The target is the 4Fe-4S ferredoxin iron-sulfur binding domain protein from the Terrabacteria group.

Target sequence: MRASSPMGRKFVIADPATCIGCKTCMAACFHRHDVPNDVAVPRLTLVTTRTISAPVGCHHCAEAPCVDACPTGCLFTDDEHVGVHPDKCIGCRNCVLACPYGAVEIVTEKLPPEPEAASGTEAAAASAQDDKGARARARAKKRKRTKSTVVKCDLCLDRAGGPACAAACPTKALRLIDAQFMERARQNKRKAAARASASFASMKLNAALDEGE

Starting minibinder sequence: MPERLLRKAKEFFERVKSASKEEAKELLKEADRLIEEFFKNPYKKKLYMDTFFELIIYKRALKKFIEKDFDSIKSPIGLVRKHFKDFDPYFLQQ

Predicted complex (target, then binder):
């Protein structure tokens, strides 16, 4: 395999057979990402069904639907991951809808409205009159008074020990996997399918070919 | 043991409610030690994990209380409700 292949991307996945549902991974992620805003969310979410539990997070897709859906380039792809330029977010939520894993959140916070209002007339106008122009200006002002930020897993790229969630998992259910692992899994599935369709006389030949790497 | 660790966290939360800036600096160090103990003792029950997340929120509030001059705010607890009102509803109802 060539070292420059886009297949070198990584992401964190959980083994649902090993996960005990304790949410320690979410706590580690939350603790790791002390982001300066009024809303703090873990960047992976424990999903629980009747029979299994597993955390789900961003897969850092090479052909990322969230990047394709982003009109401003706030979300971007490089060789290793899907990244975020937080100043470019306009809060449209296209990325939230586009992600097949539900791993992207938009956090919107209200900014302090009053530095311009303390010096300007717009706040007085918004509070003074019931006219059509005042409502339009209030809506425009309300949109300017918010900041939206994309929140998703960043692989803890600046952390020496790797992903905090995987490091904190008590059963080691969380693993950092890469495209090479996924390609081997695909190849093994293809080999199994070929063995299932082969005659009994051919099964020894197929086994020898799989061993003859 | 989870019960001892939960009791330590409760005592810590009470001390934060009336902490001065000087006390807040020492409480921040204690928050780090308690958080480390929670990570070393993973446990599934809701009360335990809710307490764990609460402890992390209080640490963030302590850090902001120490870093900013809030003349009108006398303790970190006011910052907890202000900064994390959209996080898990056990804080939104307080």
């Amino acid at each position: 395999m060539r070292a420059s292949s886009p297949m070198g991307r990584k992401f964190v996945i959980a083994d649902p057979a090993t996960c005990i549902g304790c949410k320690t991974c979410m706590a580690a992620c939350f603790h790791r990402h002390d982001v300066p805003n009024d809303v703090a969310v873990p960047r992976l979410t424990l999903v629980t069904t009747r029979t299994i539990s597993a955390p789900v997070g961003c897969h850092h897709c090479a052909e990322a639907p969230c990047v394709d859906a982003c009109p401003t380039g706030c979300l971007f792809t490089d060789d290793e991951h899907v990244g975020v330029h937080p100043d470019k977010c306009i809060g449209c939520r296209n990325c939230v809808l586009a992600c097949p894993y539900g791993a992207v959140e938009i956090v919107t916070e209200k900014l302090p409205p009053e530095p311009e209002a303390a010096s300007g007339t717009e706040a007085a106008a918004a509070s003074a009159q019931d006219d059509k122009g005042a409502r339009a200006r209030a809506r425009a002002k309300k949109r300017k008074r918010t900041k939206s930020t994309v929140v998703k897993c960043d692989l803890c790229l600046d952390r020496a020990g790797g992903p905090a969630c995987a490091a904190a998992c008590p059963t080691k259910a969380l693993r950092l996997i890469d495209a090479q692992f996924m390609e081997r899994a695909r190849q093994n599935k293809r080999k199994a399918a070929a063995r299932a369709s082969a005659s009994f006389a051919s099964m020894k030949l197929n086994a020898a070919l799989d061993e003859g790497e | 043991m989870p019960e001892r660790l939960l009791r330590k966290a409760k005592e810590f939360f009470e001390r934060v409610k009336s902490a001065s800036k000087e006390e807040a600096k020492e409480l921040l160090k204690e928050a780090d030690r308690l958080i480390e103990e929670f990570f070393k003792n993973p446990y599934k029950k809701k009360l335990y994990m809710d307490t764990f997340f609460e402890l992390i929120i209080y640490k963030r509030a302590l850090k902001k209380f120490i870093e900013k001059d809030f003349d009108s705010i006398k303790s970190p607890i006011g910052l907890v409700r202000k900064h994390f009102k959209d996080f898990d509803p056990y804080f939104l109802q307080q």

Every structure and binding outcome described here is a computed prediction, and none comes from an experiment.

The first variant changes binder Phe39 to Val, Phe52 to Leu, Phe53 to Ala and Arg60 to Leu, for a large predicted loss. The original phenylalanines cover a target surface that includes Thr24, Met26, Ala27, Ala28 and Phe30, while Arg60 hydrogen-bonds to the backbone of target Phe30 and His33. The variant cannot be placed reliably. Smaller side chains and lost hydrogen bonds could both contribute, and the starting design remains the running best.

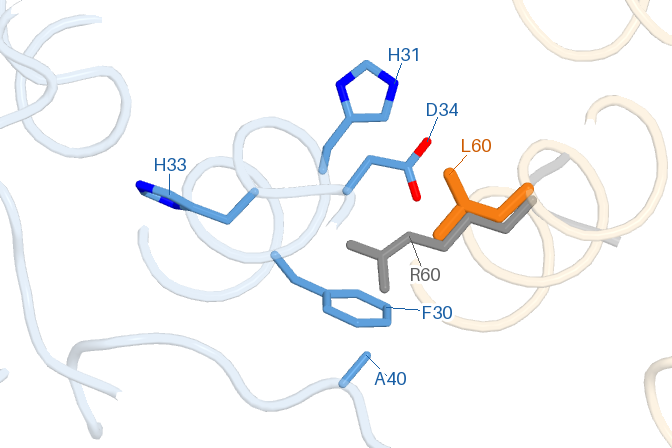
Binder Arg60 to Leu, overlaid on the earlier pose near target Phe30, His33 and Asp34, with the old side chain gray, the new one orange and target residues blue. Here and below, any dashes link polar atoms that lie close in one sampled model; only those that persist from model to model count as bonds in the text.

Changing binder Lys64 to Arg is expected to help. The lysine has no stable partner, whereas the arginine forms salt bridges with target Asp34 and Asp38 and hydrogen-bonds to the Val35 backbone. Its broad guanidinium group probably suits this acidic loop. Although the binder gives up the contacts of Phe39 with target His31 and of His83 with target Asp38, this variant becomes the running best.

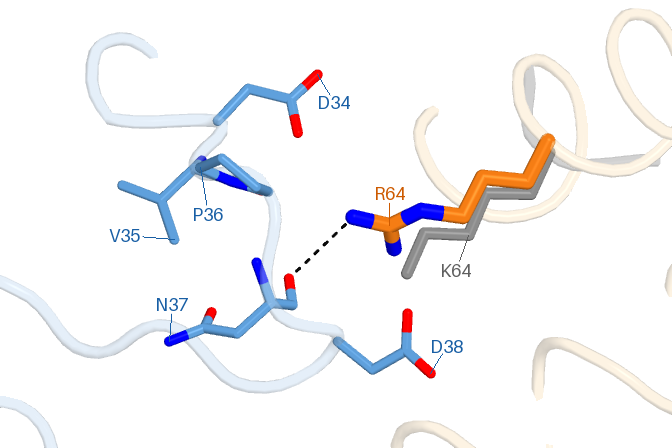
Binder Lys64 to Arg beside target Asp34, Val35 and Asp38.

Binder Ile57 to Met is strongly disfavored by the calculation. The isoleucine rests against target Phe30, and with methionine no dependable binding arrangement emerges. Both side chains are hydrophobic, so the compact, branched shape of isoleucine may be what matters. Ile57 is retained.

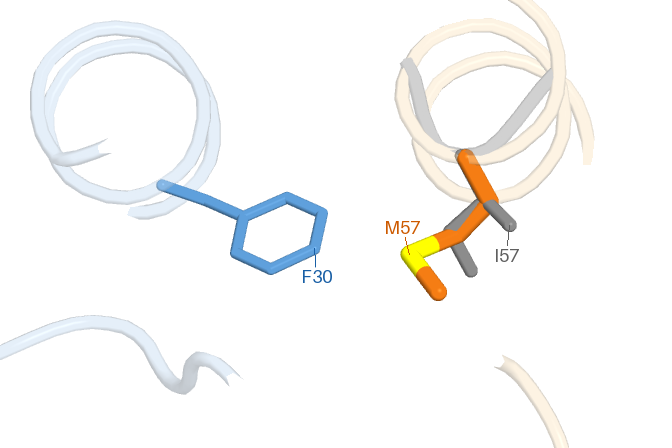
Binder Ile57 to Met, overlaid on the earlier pose next to target Phe30.

Together, binder Met49 to Gln, Phe52 to Leu, Ile56 to Ser and Lys82 to Glu are predicted to be very damaging. In the running best, Met49 touches target Lys23, Phe52 covers Ala27, and Ile56 lies against Ala27, Phe30 and His31, while Lys82 has no regular partner. The variant's position on the target is uncertain. A smaller, more polar binding face is a plausible cause, but no single edit can be blamed, and none is kept.

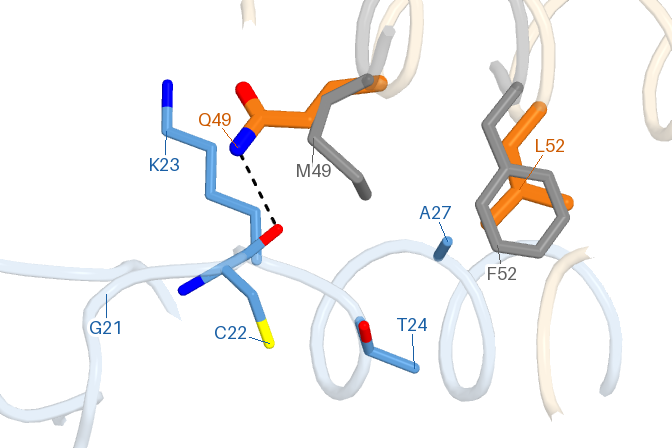
Binder Met49 to Gln and Phe52 to Leu near target Cys22, Lys23 and Ala27.

Binder Asn41 to Tyr is predicted to be harmless but brings no gain. Neither side chain at this loop position makes lasting contact with the target, so the added ring apparently has nothing to engage. The running best is unchanged.

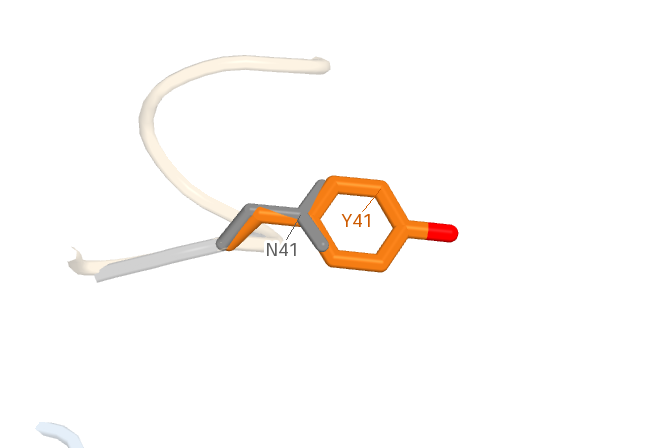
Binder Asn41 to Tyr, with no target residue near enough to be drawn.

Replacing binder Phe53 with Met is expected to hurt. The ring in the binder's third helix spans target Met26, Ala27, Phe30 and Pro42, whereas methionine reaches only Ala27 and Phe30. The narrower side chain seems to cover this hydrophobic patch less fully, and Phe53 stays.

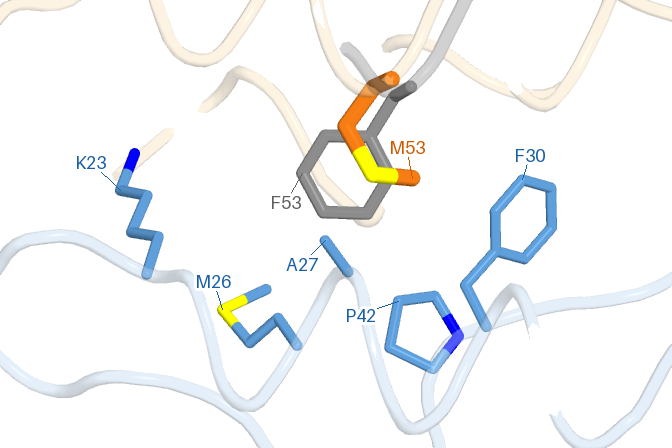
Binder Phe53 to Met among target Met26, Ala27, Phe30 and Pro42.

The combination of binder Ile57 to Thr, Lys59 to Tyr, Arg60 to Ser and Tyr90 to Asn gives a large predicted loss. Beforehand, Ile57 contacts target Phe30, Lys59 hydrogen-bonds to His31, and Arg60 pairs with Asp34 and bonds to the backbone of Phe30 and His33. Binder Tyr90 has no persistent contact. The variant yields no trustworthy complex, perhaps because several neighboring interactions are disturbed at once, and it is discarded.

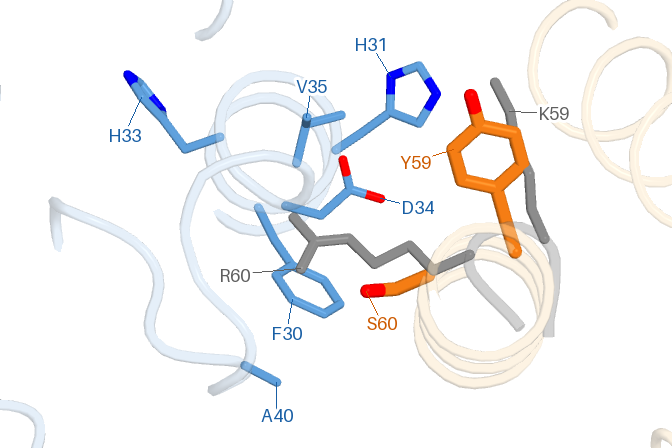
Binder Arg60 to Ser and Lys59 to Tyr near target Phe30, His31, His33 and Asp34.

Binder Phe39 to Leu, made alone, is predicted to be severely harmful. From the second helix, the phenylalanine lies across target Thr24, Ala27, Ala28 and Ala168, and the leucine variant fails to settle into a clear pose. These small target side chains probably leave room that a broad, flat ring fills better than leucine does. Phe39 is kept.

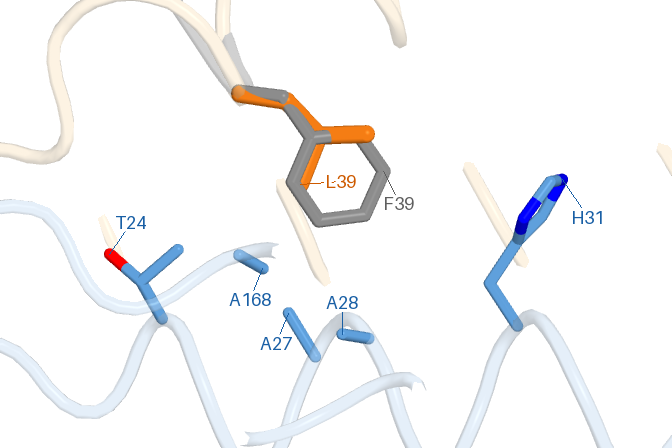
Binder Phe39 to Leu, overlaid on the earlier pose by target Thr24, Ala27, Ala28 and Ala168.

The calculation favors binder Val80 to Tyr. Valine makes no consistent target contact, but the larger tyrosine reaches Phe30 and Ala40. Nearby, binder Leu79, His83 and Phe84 gain contacts with target Val39, Val107 and Pro42, respectively. The ring appears to bring the fourth helix more fully into the interface, and the variant becomes the running best.

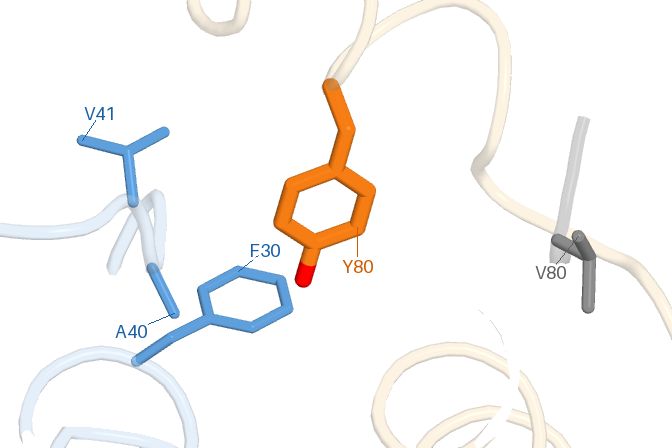
Binder Val80 to Tyr near target Phe30, Ala40 and Val41, with the old binder overlaid on the new pose.

With Tyr80 in place, binder Phe53 to Met gives a predicted loss. Methionine keeps target Ala27 and Phe30 but lacks the ring's contact with Met26. The binder also moves: its Arg64 gains a salt bridge with target Asp38, while its Leu79 and His83 leave target Val39 and Val107. Reduced hydrophobic coverage is again a likely cause, and the edit is dropped.

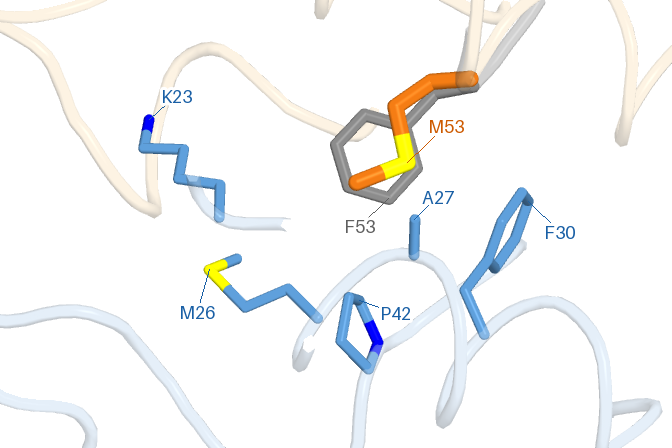
Binder Phe53 to Met beside target Met26, Ala27 and Phe30.

A variant with binder Phe52 to Trp, Ile56 to Val, Lys59 to Arg and Arg60 to Met is expected to hurt greatly. The original residues engage target Ala27, Phe30 and His31, and Arg60 also pairs with Asp34 and bonds to the Phe30 and Ala40 backbone. No credible pose is found after the edits. Methionine cannot supply those polar interactions, but the other changes may also spoil the fit. The running best stands.

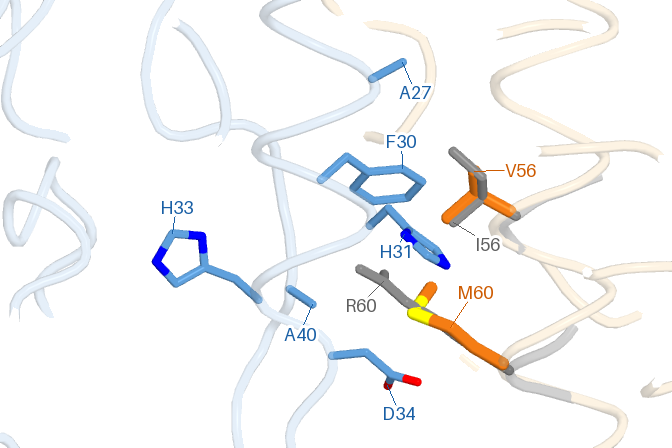
Binder Arg60 to Met and Ile56 to Val, overlaid on the earlier pose near target Ala27, Phe30, His31 and Asp34.

On its own, binder Arg60 to His produces a large predicted loss. Histidine touches target Phe30 and Val35 but makes neither the Asp34 salt bridge nor the backbone hydrogen bonds. The binder shifts, separating its Lys44, Leu79 and Tyr80 from target Gly21, Val39 and Phe30, respectively. In this setting the shorter, mostly neutral side chain seems unable to hold the pose, so Arg60 remains.

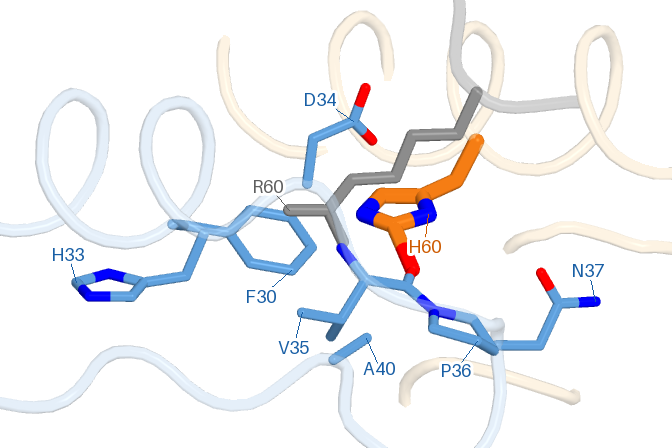
Binder Arg60 to His near target Phe30, Asp34, Val35 and Ala40.

Binder Phe39 to Ala, Ile56 to Gln, Arg64 to Lys and Leu79 to Ala are heavily disfavored as a set. In the running best, Phe39 and Ile56 flank target Ala27 and Leu79 meets Val39, while Arg64 now only grazes Val35 and Pro36. The variant has no well-defined placement. Removing the Phe39 ring could be sufficient, given the leucine result, but the effects are not separated and all the edits are discarded.

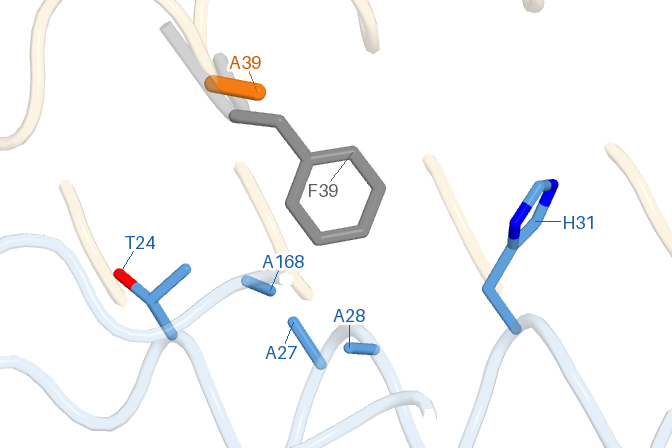
Binder Phe39 to Ala, overlaid on the earlier pose by target Thr24, Ala27, Ala28 and Ala168.

Binder Lys44 to Thr is predicted to be highly damaging. The lysine touches target Gly21, whereas threonine meets Ile20 and Cys22 in an altered pose. Binder Arg64 gains backbone hydrogen bonds to target Val35 and Asn37, but binder Tyr80 loses Phe30 and Ala40, and Leu79 loses Val39. The local contacts do not explain the loss, which may instead reflect displacement of the fourth helix. Lys44 stays.

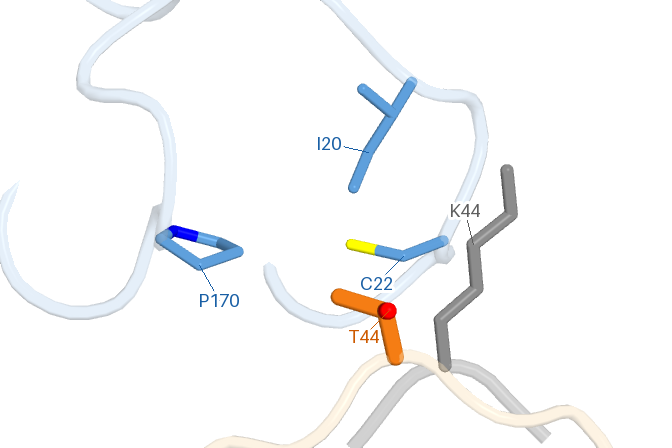
Binder Lys44 to Thr near target Ile20, Cys22 and Pro170, with the old binder overlaid on the new pose.

Shortening binder Lys63 to Ala is expected to hurt substantially. The lysine forms a salt bridge with target Asp34, and the alanine variant cannot be positioned with any certainty. This suggests that positive charge facing the acidic loop helps orient the binder, and Lys63 is retained.

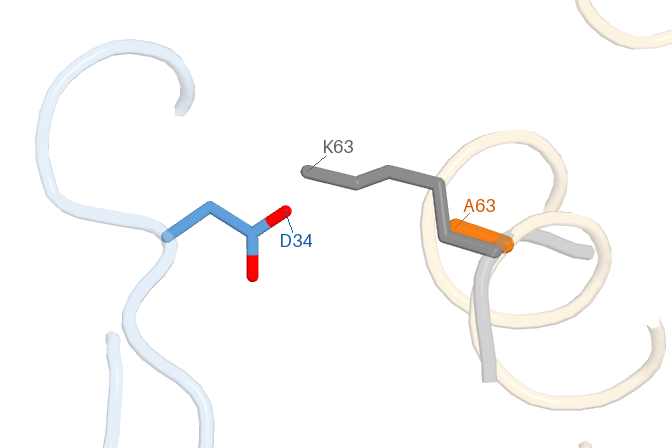
Binder Lys63 to Ala, overlaid on the earlier pose opposite target Asp34.

Binder Met49 to Ile is predicted to be tolerated, with essentially no change. Isoleucine keeps the contact with target Lys23 but not Cys22. Elsewhere, gains such as a salt bridge from binder Arg64 to target Asp38 accompany lost contacts with target Gly21 and Val39. Either hydrophobic side chain seems adequate, and the running best keeps Met49.

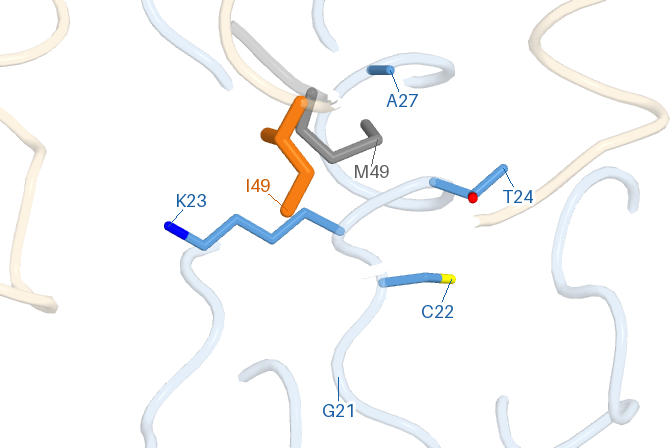
Binder Met49 to Ile beside target Cys22 and Lys23.

Combining binder Phe53 to Met, Arg60 to His, Leu79 to Arg and Phe84 to Ile gives a predicted gain. Arg79 exchanges a nonpolar contact with target Val39 for a salt bridge with Glu109. Ile84 keeps target Pro42 and meets Phe30 instead of Met26, which Met53 also lets go. His60 lacks the Asp34 salt bridge but hydrogen-bonds to the Phe30 backbone and lies against Phe30 and His31. Binder Phe39 regains target His31 and Lys44 adds Ile20 and Cys22, although Tyr80 leaves Phe30.

Met53 and His60 are each disfavored alone, so their effects apparently depend on the accompanying edits. The gain belongs to the whole set, which is carried forward as the running best.

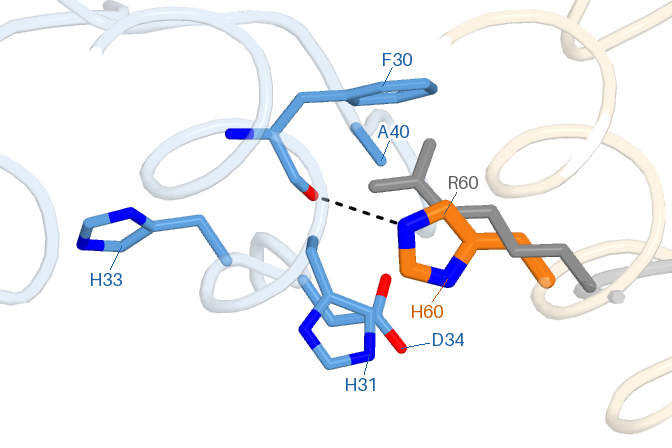
Binder Arg60 to His near target Phe30, His31 and Asp34.

Changing binder Arg79 to Ala is strongly disfavored. The salt bridge with target Glu109 disappears, and alanine only brushes Asp38. As the binder moves, its His83 also loses Glu109 and its His60 leaves His31, and new contacts with target Met26, Val35 and Ala40 evidently do not compensate. Arg79 is kept, since it appears to secure this pose, though the comparison does not show that it alone causes the preceding gain.

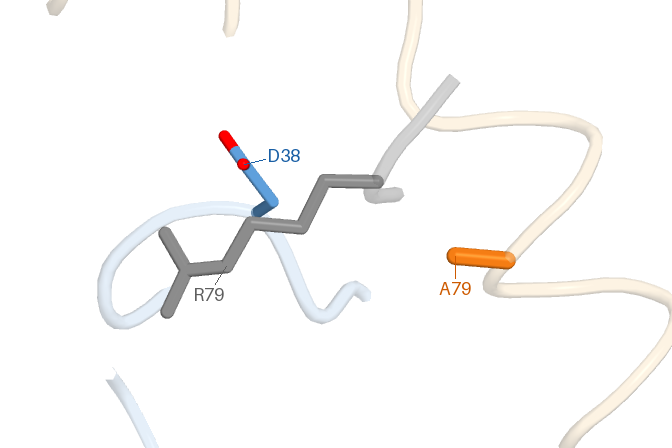
Binder Arg79 to Ala near target Asp38, with the old binder overlaid on the new pose.

The best design overall carries Phe53 to Met, Arg60 to His, Lys64 to Arg, Leu79 to Arg, Val80 to Tyr and Phe84 to Ile. It is predicted to bind far better than the starting design, and its interface is modelled with confidence.

Final minibinder sequence: MPERLLRKAKEFFERVKSASKEEAKELLKEADRLIEEFFKNPYKKKLYMDTFMELIIYKHALKRFIEKDFDSIKSPIGRYRKHIKDFDPYFLQQ

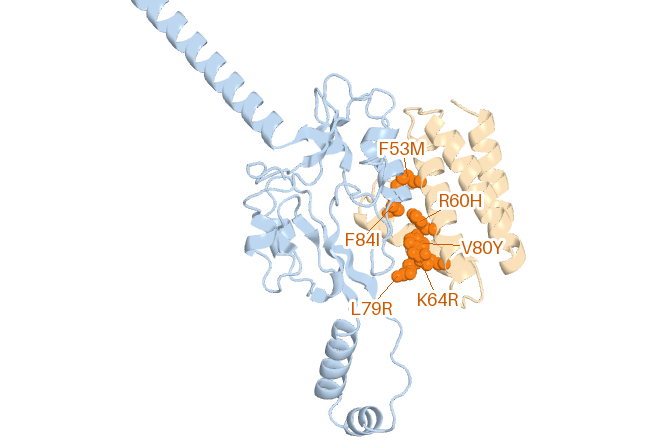
The final complex, with the target pale blue, the binder pale orange and the side chains that differ from the start shown as orange spheres.

The predictions favor a binder that covers the target helix around Ala27, Phe30 and His31 with closely fitted hydrophobic side chains. The clearest preferences are for an aromatic ring at binder position 39 and a branched isoleucine at 57. Binder Phe52 and Ile56 share this surface, though neither is tested alone, and position 49 accepts methionine or isoleucine. On the fourth helix, tyrosine is favored over valine at 80, facing target Ala40, while binder Ile84 and Phe87 cover target Pro42.

Around this core, the calculation favors long, positive side chains: binder Lys63 and Arg64 toward target Asp34 and Asp38, and binder Arg79 toward target Glu109. Lysine is also preferred to threonine at binder position 44, beside target Ile20 to Cys22. In both favored arrangements, binder position 60 hydrogen-bonds to the backbone of target Phe30.

The changes to avoid, by prediction, are shrinking binder Phe39, trading Ile57 for methionine, trimming Lys44, Lys63 or Arg79, and making the hydrophobic face smaller or more polar at several sites at once. Binder Met53 and His60 are favored only in company with Arg79 and Ile84, and as single edits both are predicted to do worse than the original phenylalanine and arginine.